The target was a NifU C-terminal domain-containing protein of the NIF iron–sulfur cluster assembly system, from Chloroflexota.

Target sequence: MREKVEEVLRKIRPSLGGTAVALIDFNEGIVKVKILTSSCAAGVPKDMALEILEDQLKEEVPEVKEVIAE

The starting binder was an antibody Fv: VH: EVQLVESGGGVVQPGRSLRLSCAASGFTFDDLSMHWVRQAPGKGLEWVAVIGYRNYGEYYADSVKGRFTISRDNSKSTLYLQMNNLRAEDTAVYYCARRPNHHSVTPGGFLFAFAYWGQGTLVTVSS VL: QSVLTQPPSVSAAPGQKVTISCSGSSSNIGSFAVSWYQQLPGTAPKLLIYDNSERPSGIPDRFSGSKSGTSATLGITGLQTGDEADYYCGTFDSSRIGYVFGGGTKLTVL

The predicted pose of the binder on its target:
Amino acid sequence: MREKVEEVLRKIRPSLGGTAVALIDFNEGIVKVKILTSSCAAGVPKDMALEILEDQLKEEVPEVKEVIAE
Amino acid sequence: EVQLVESGGGVVQPGRSLRLSCAASGFTFDDLSMHWVRQAPGKGLEWVAVIGYRNYGEYYADSVKGRFTISRDNSKSTLYLQMNNLRAEDTAVYYCARRPNHHSVTPGGFLFAFAYWGQGTLVTVSS
Amino acid sequence: QSVLTQPPSVSAAPGQKVTISCSGSSSNIGSFAVSWYQQLPGTAPKLLIYDNSERPSGIPDRFSGSKSGTSATLGITGLQTGDEADYYCGTFDSSRIGYVFGGGTKLTVL
């Protein structure tokens, strides 16, 4: 489960530009992440990053119910 | 079948307000970000606004910031655009738009594309 | 002035090939996936290409997309009179925190 979530995080990274997402926890269908933004590189805003991530996770990891940010 | 139907367009005077609606069907409305895109007569496409589905981020083109408000009512599967202090340059056909379904080679790339469009509703701002 | 620059018009004869360019910057095309739209007269836009080069179901393979650096290109081969339309590129722009379109290109099939 956790390995599949981390694979999705790796796959979406190019779509986020300079915005990075780190996995904090995956428990009972809830994926918790930390959103890291950079002043040096163009990136999507945090809430767009969360939408991209949740959308892709629900497609690839059926156990995912929700994605939340720290 | 995905359907998007805009309504609420019409002729209004400058400085007045108008609210557009977009009725959505054929998909789970509250799982998707939704957009407004406009096109002035004889001109190109201009993106107007987006509203997210969970964290409810709202982002606007600079041309409409402070005057327009995007909102949604998930219980009615309806997207709204509240347009205040209208100007002549806001005259356009207004489309609601939705991203493609999942399934791309580059995950997340589909959030920057509009696969489904309504027929549009015309707003004319004229004295 | 549109954020993304496209030629105002292109033309070619039936059966020929055209390309339509879309020029942007590192804050848009250089960082994010590009889409292309066809708009036939009097209709809503239709998605032709997303994710730089992917075709939605129902789009024939004579439509192609590519991206290099801060520029994107739509290619159309085997031109048909029904391809006569306006064509737009679009992508996310991080400096504006929003979506941006090109100014559009009118394709005439002579």

The site comprised an acid-rich helix running from Asp47 to Glu60, the loop from Ala41 to Pro45, and a stretch from Lys11 to Gly17. Numbering is sequential along each chain; binder residues are marked heavy or light, and all others belong to the target. Structures and binding effects were model predictions, and experiments might disagree. Each trial modified the parent, the best design up to that point.

The first trial made heavy Gly57→Leu in CDR-H2, where the glycine backbone had hydrogen-bonded to Asp47. Predicted binding improved, and the variant became the parent. Leucine packed against Asp47, Met48 and Glu51, probably covering helix surface that glycine could not reach.

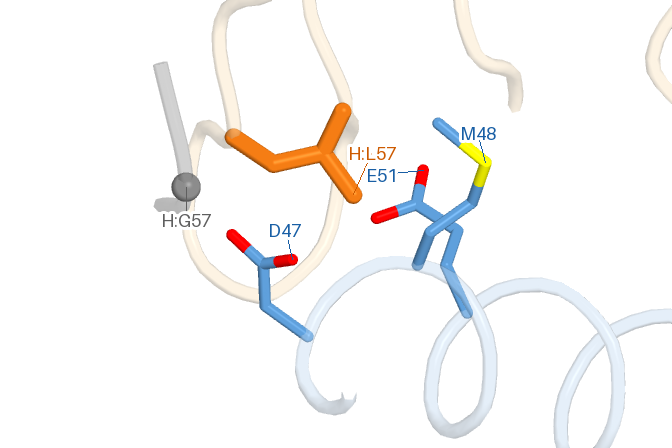
Heavy Gly57→Leu beside Asp47, Met48 and Glu51, with the old residue gray, the new orange and the target blue. These views use one predicted model apiece and draw its polar contacts as dashes; the description keeps to bonds found in a majority of the models.

Heavy Pro107→Glu changed a CDR-H3 residue that rested on Lys11. This seemed to leave predicted affinity where it was, and the parent stood. Glutamate made no lasting contact, suggesting that the proline's packing was dispensable.

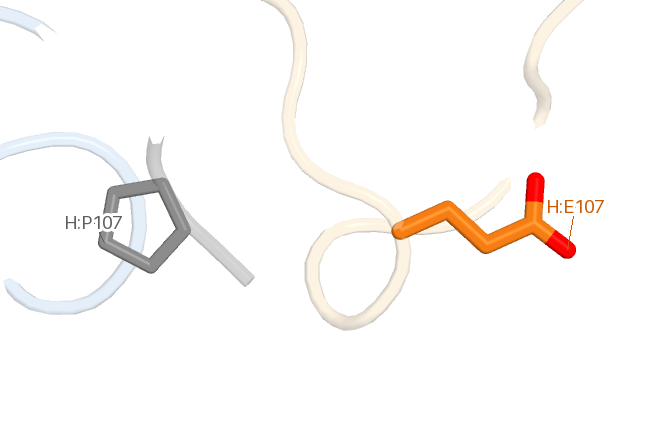
Heavy Pro107→Glu, with the old binder laid onto the new pose and no target residue near enough to draw.

Heavy Tyr59→Asn replaced a CDR-H2 ring that lay against Pro45, Asp47 and Met48 and hydrogen-bonded to Asp47. The computed outcome was a loss against the parent. Asparagine held none of these contacts, presumably being too short and polar to cover the patch.

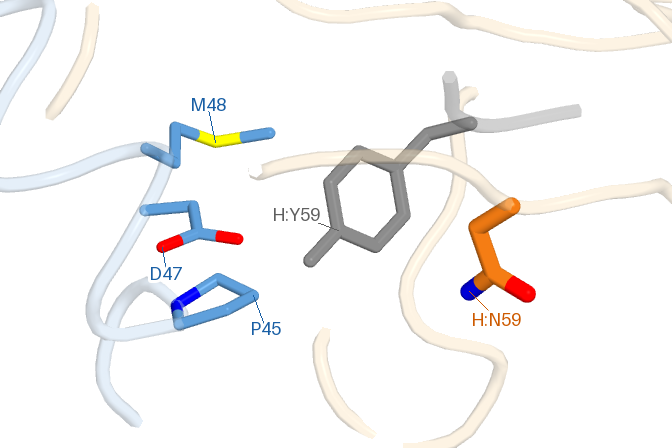
Heavy Tyr59→Asn beside Pro45, Asp47 and Met48.

Next came heavy Phe110→Leu/light Phe32→Trp. The first ring had touched Ile52 and Gln56; the second, in CDR-L1, Leu16 and Gly17. Modelled binding weakened. The leucine moved to Glu59, and the tryptophan to Ser15, Val44 and Ile52. This trial alone could not apportion the loss.

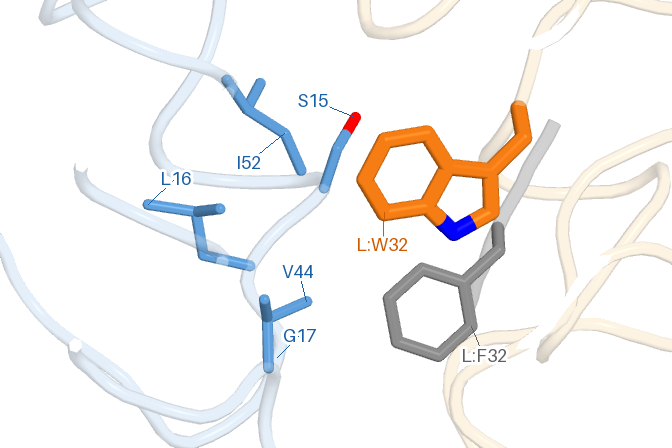
Light Phe32→Trp beside Ser15, Leu16, Gly17, Val44 and Ile52.

Heavy Arg99→Leu/heavy Phe110→Trp altered CDR-H3 at its salt bridge to Asp55 and its packing on Ile52 and Gln56. Predicted affinity came out lower. Leucine made no steady contact, and tryptophan kept only Gln56. Losing a positive charge beside the acidic helix was a plausible cause, though not an isolated one.

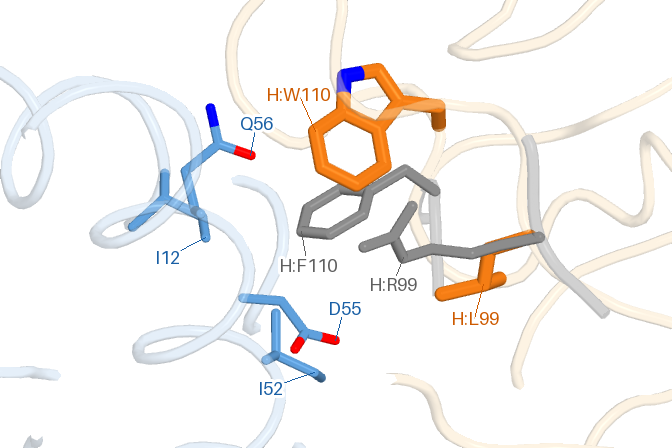
Heavy Arg99→Leu/heavy Phe110→Trp beside Ile12, Ile52, Asp55 and Gln56.

In heavy Arg54→Asp/light Ile97→Met, the arginine had packed on Glu51, formed a salt bridge with Glu54 and bonded to the Val67 backbone, while the isoleucine touched Pro45. The modelled result was a large loss. Methionine preserved the Pro45 contact. Aspartate paired with Lys58 but sat close to Glu54, making charge repulsion the likelier explanation.

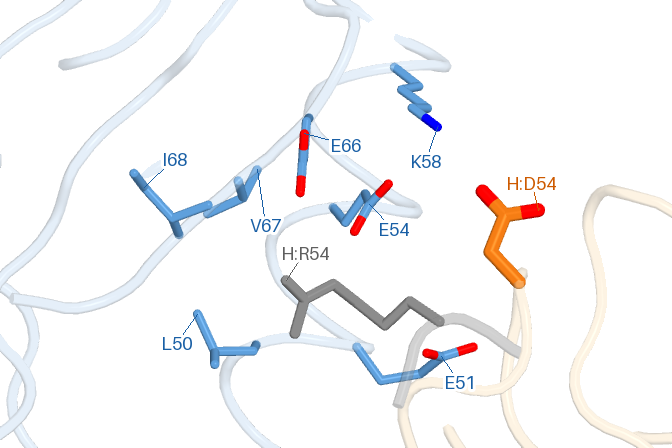
Heavy Arg54→Asp beside Leu50, Glu51, Glu54, Lys58, Glu66, Val67 and Ile68.

Heavy Phe110→Leu was then tried alone, removing the ring from Ile52 and Gln56. Predicted binding was essentially unchanged, and the parent was retained. Leucine found no steady partner, so the ring appeared unnecessary, and the earlier paired loss pointed toward light Phe32→Trp, perhaps through its greater bulk.

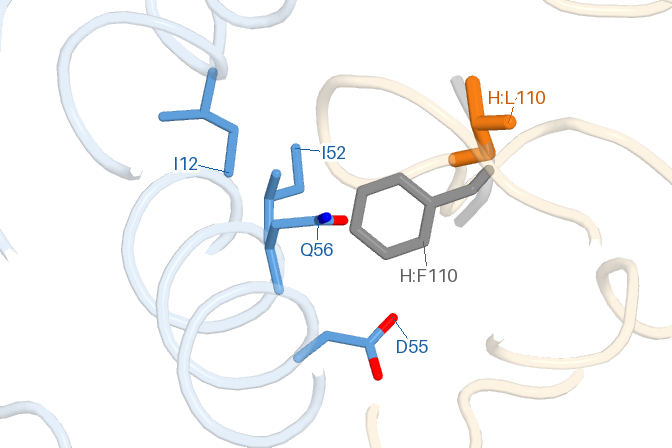
Heavy Phe110→Leu beside Ile12, Ile52, Asp55 and Gln56.

Heavy Gly109→Ile/light Phe92→Tyr changed a glycine with no lasting contact and a CDR-L3 ring lying on Val44 and Met48. Computed affinity appeared higher, and both replacements entered the parent. Tyrosine kept the same partners and isoleucine gained none, so the contacts did not explain the improvement.

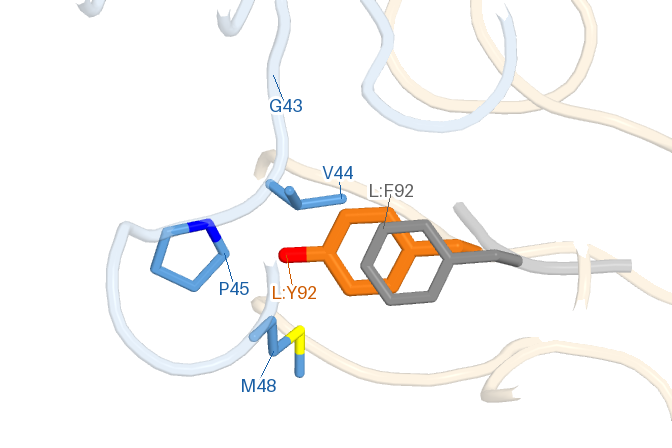
Light Phe92→Tyr beside Gly43, Val44, Pro45 and Met48.

Heavy Tyr59→Pro/heavy Pro107→Asp revisited the ring on Pro45, Asp47 and Met48, and the proline that now touched Lys11 and Gln56 and bonded through its backbone to Ser15. The prediction was a large loss. The new proline reached only Met48, and aspartate merely grazed Ser15. Given the earlier single replacements, the missing tyrosine probably mattered more.

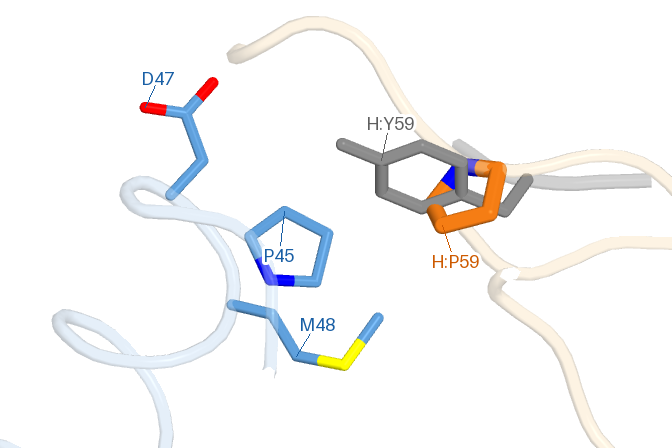
Heavy Tyr59→Pro beside Pro45, Asp47 and Met48.

Heavy Leu32→Thr/heavy Ser33→Arg altered CDR-H1, where leucine had no steady contact and serine hydrogen-bonded to Glu51. Modelled binding stayed about the same, and neither was kept. Threonine remained unengaged, while arginine formed salt bridges with Glu51 and Asp55. The pose shifted, however, and heavy Tyr59 lost Asp47, possibly cancelling the benefit.

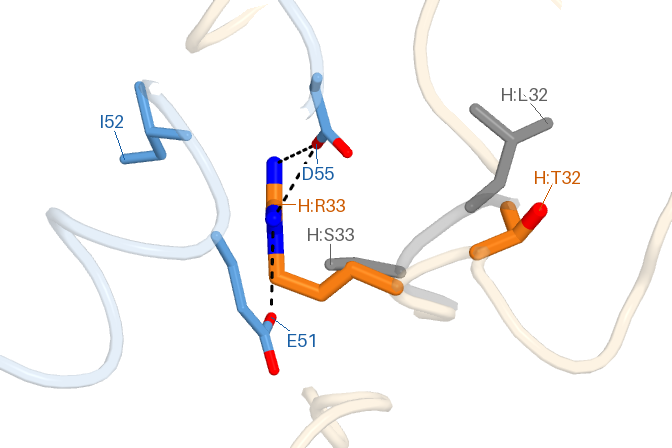
Heavy Leu32→Thr/heavy Ser33→Arg beside Glu51, Ile52 and Asp55.

Heavy Pro107→Leu/heavy Phe112→Asp replaced the proline at Lys11, Ser15 and Gln56 and a ring packed on Met48. Predicted affinity fell sharply. Neither new residue held a contact. Because heavy position 107 had tolerated glutamate, the likelier cause was exchanging a hydrophobic ring for an acid near the acidic helix.

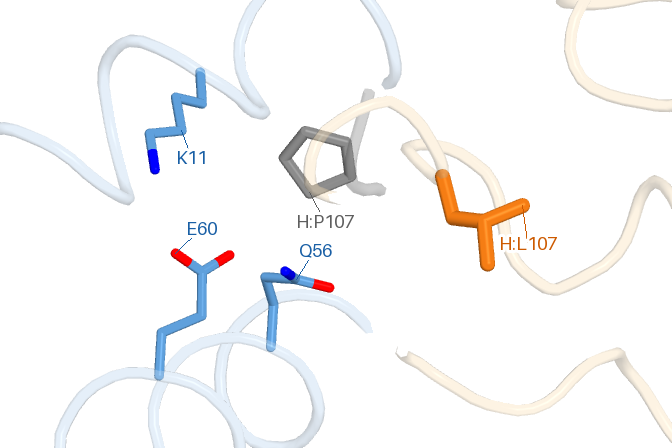
Heavy Pro107→Leu beside Lys11, Gln56 and Glu60.

Heavy Ser33→Asp/light Tyr92→Ala changed the hydrogen-bond partner of Glu51 and the ring on Val44 and Met48. The computed outcome was a severe loss, and the complex could not be modelled reliably. Repulsion from Glu51 and lost hydrophobic packing could each have contributed.

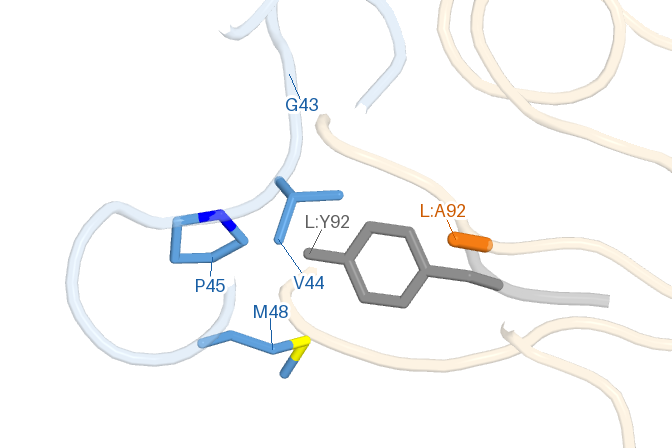
Light Tyr92→Ala beside Gly43, Val44, Pro45 and Met48.

In heavy Pro107→Gly/heavy Leu111→Phe, the proline again started at Lys11, Ser15 and Gln56, and the leucine against Met48, Glu51 and Ile52. Predicted binding hardly changed, so the parent remained. Glycine only brushed Ser15, while phenylalanine kept the leucine's partners, suggesting room for either hydrophobic side chain.

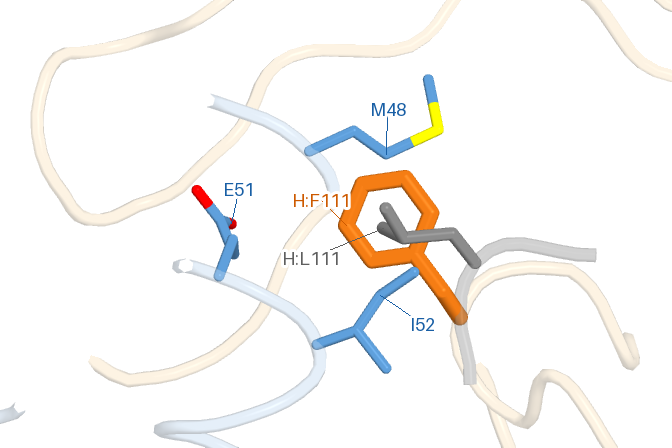
Heavy Leu111→Phe beside Met48, Glu51 and Ile52.

Heavy Gly52→Lys/heavy Leu57→Lys replaced a glycine just within reach of Glu51 and the leucine covering Asp47, Met48 and Glu51. Modelled affinity emerged far lower. Heavy Lys52 formed a salt bridge with Glu51, but heavy Lys57 scarcely reached Asp47, and heavy Leu111 lost Met48. Complementary charge apparently could not make up for disrupted packing.

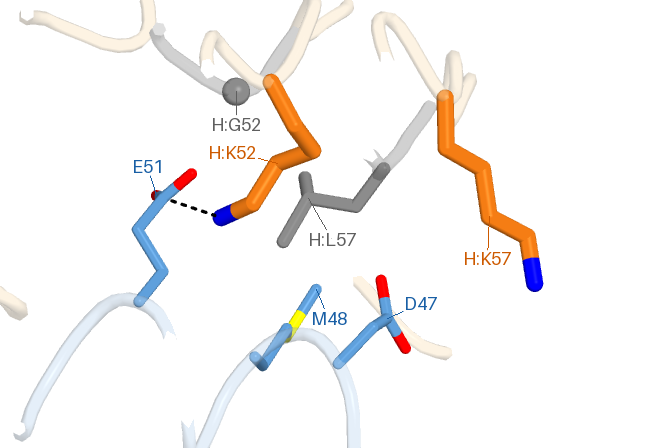
Heavy Gly52→Lys/heavy Leu57→Lys beside Asp47, Met48 and Glu51.

Heavy Phe110→Tyr added a hydroxyl to a ring that now rested on Asp55 and Gln56. The prediction showed neither gain nor loss, and the parent stood. Tyrosine touched only Gln56, again suggesting an undemanding position.

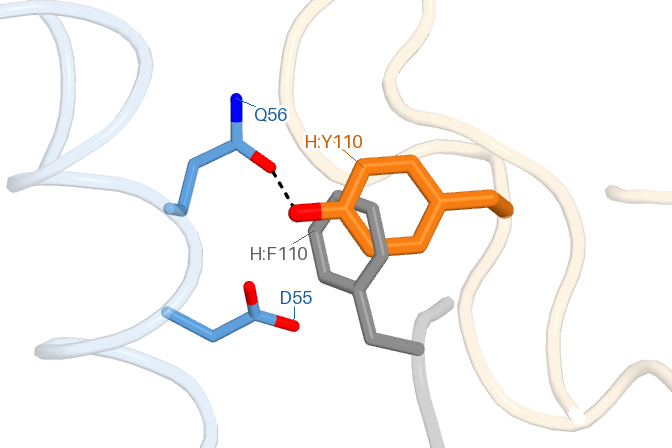
Heavy Phe110→Tyr beside Asp55 and Gln56, with the old binder laid onto the new pose.

Heavy Tyr53→His changed a CDR-H2 residue that packed against and hydrogen-bonded to Glu51 and Glu54. Computed binding was much the same, and the replacement was not kept. Histidine preserved the packing and bonded to Glu51 with both backbone and side chain, so either polar ring seemed adequate.

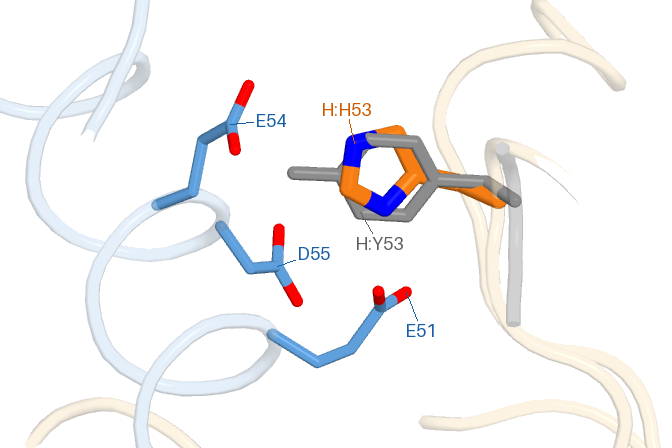
Heavy Tyr53→His beside Glu51, Glu54 and Asp55.

Light Tyr92→Thr replaced the ring on Val44 and Met48, with no accompanying change. Predicted affinity dropped steeply, and no dependable pose emerged. Together with the alanine variant, this suggested that a small side chain could not cover the hydrophobic patch.

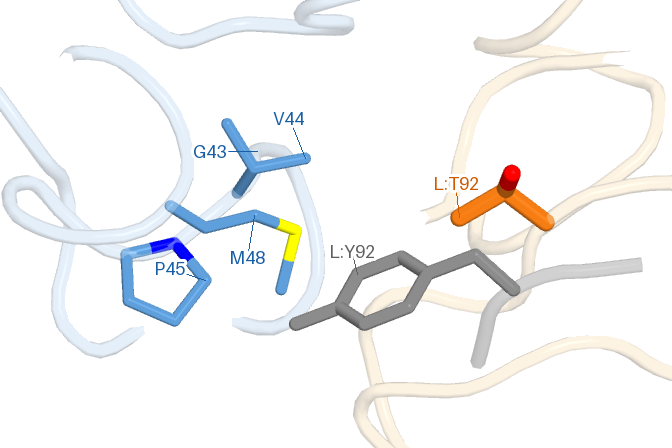
Light Tyr92→Thr beside Gly43, Val44, Pro45 and Met48.

Heavy Tyr56→His/light Ser31→Arg altered a tyrosine without steady contacts and a CDR-L1 serine that grazed Pro14. The modelled outcome was a gain, and both were retained. Histidine stayed unengaged, whereas arginine bonded to the Gly17 backbone and packed on Gly17 and Ala42; light Ser94 also gained a bond to the Ala42 backbone. Arginine's reach may have helped, although the replacements were not tested separately.

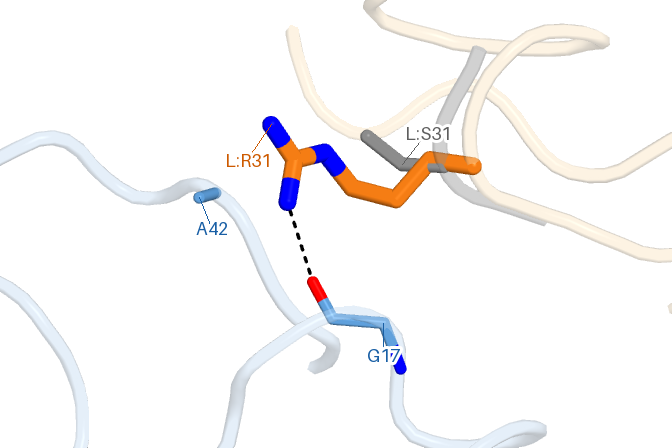
Light Ser31→Arg beside Gly17 and Ala42.

This variant was the best overall, carrying heavy Tyr56→His/heavy Gly57→Leu/heavy Gly109→Ile/light Ser31→Arg/light Phe92→Tyr. Its interface was modelled with confidence, and it was predicted to bind far better than the starting design.

Final sequence: VH: EVQLVESGGGVVQPGRSLRLSCAASGFTFDDLSMHWVRQAPGKGLEWVAVIGYRNHLEYYADSVKGRFTISRDNSKSTLYLQMNNLRAEDTAVYYCARRPNHHSVTPGIFLFAFAYWGQGTLVTVSS VL: QSVLTQPPSVSAAPGQKVTISCSGSSSNIGRFAVSWYQQLPGTAPKLLIYDNSERPSGIPDRFSGSKSGTSATLGITGLQTGDEADYYCGTYDSSRIGYVFGGGTKLTVL

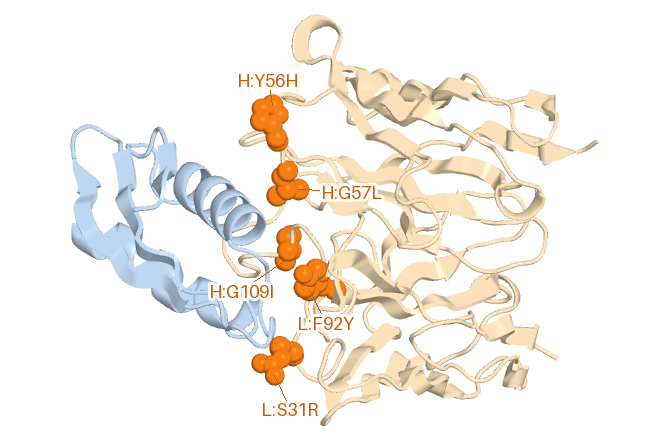
The final complex, with the target pale blue, the binder pale orange and the side chains that differ from the start as orange spheres.

The predictions favored, above all, close packing over Val44, Pro45 and Met48, with an aromatic ring at light 92, tyrosine at heavy 59, leucine at heavy 57 and hydrophobic residues at heavy 111 and 112. Along the acidic helix, they favored arginines at heavy 54 and 99, opposite Glu54 and Asp55, and a polar ring at heavy 53. Arginine at light 31 appeared to suit the backbone around Gly17, while heavy 107 and 110 tolerated some variation. They disfavored shrinking heavy 59 or light 92 and, less certainly because the replacements were paired, enlarging light 32, placing acids near the helix, or trading packing for an extra salt bridge.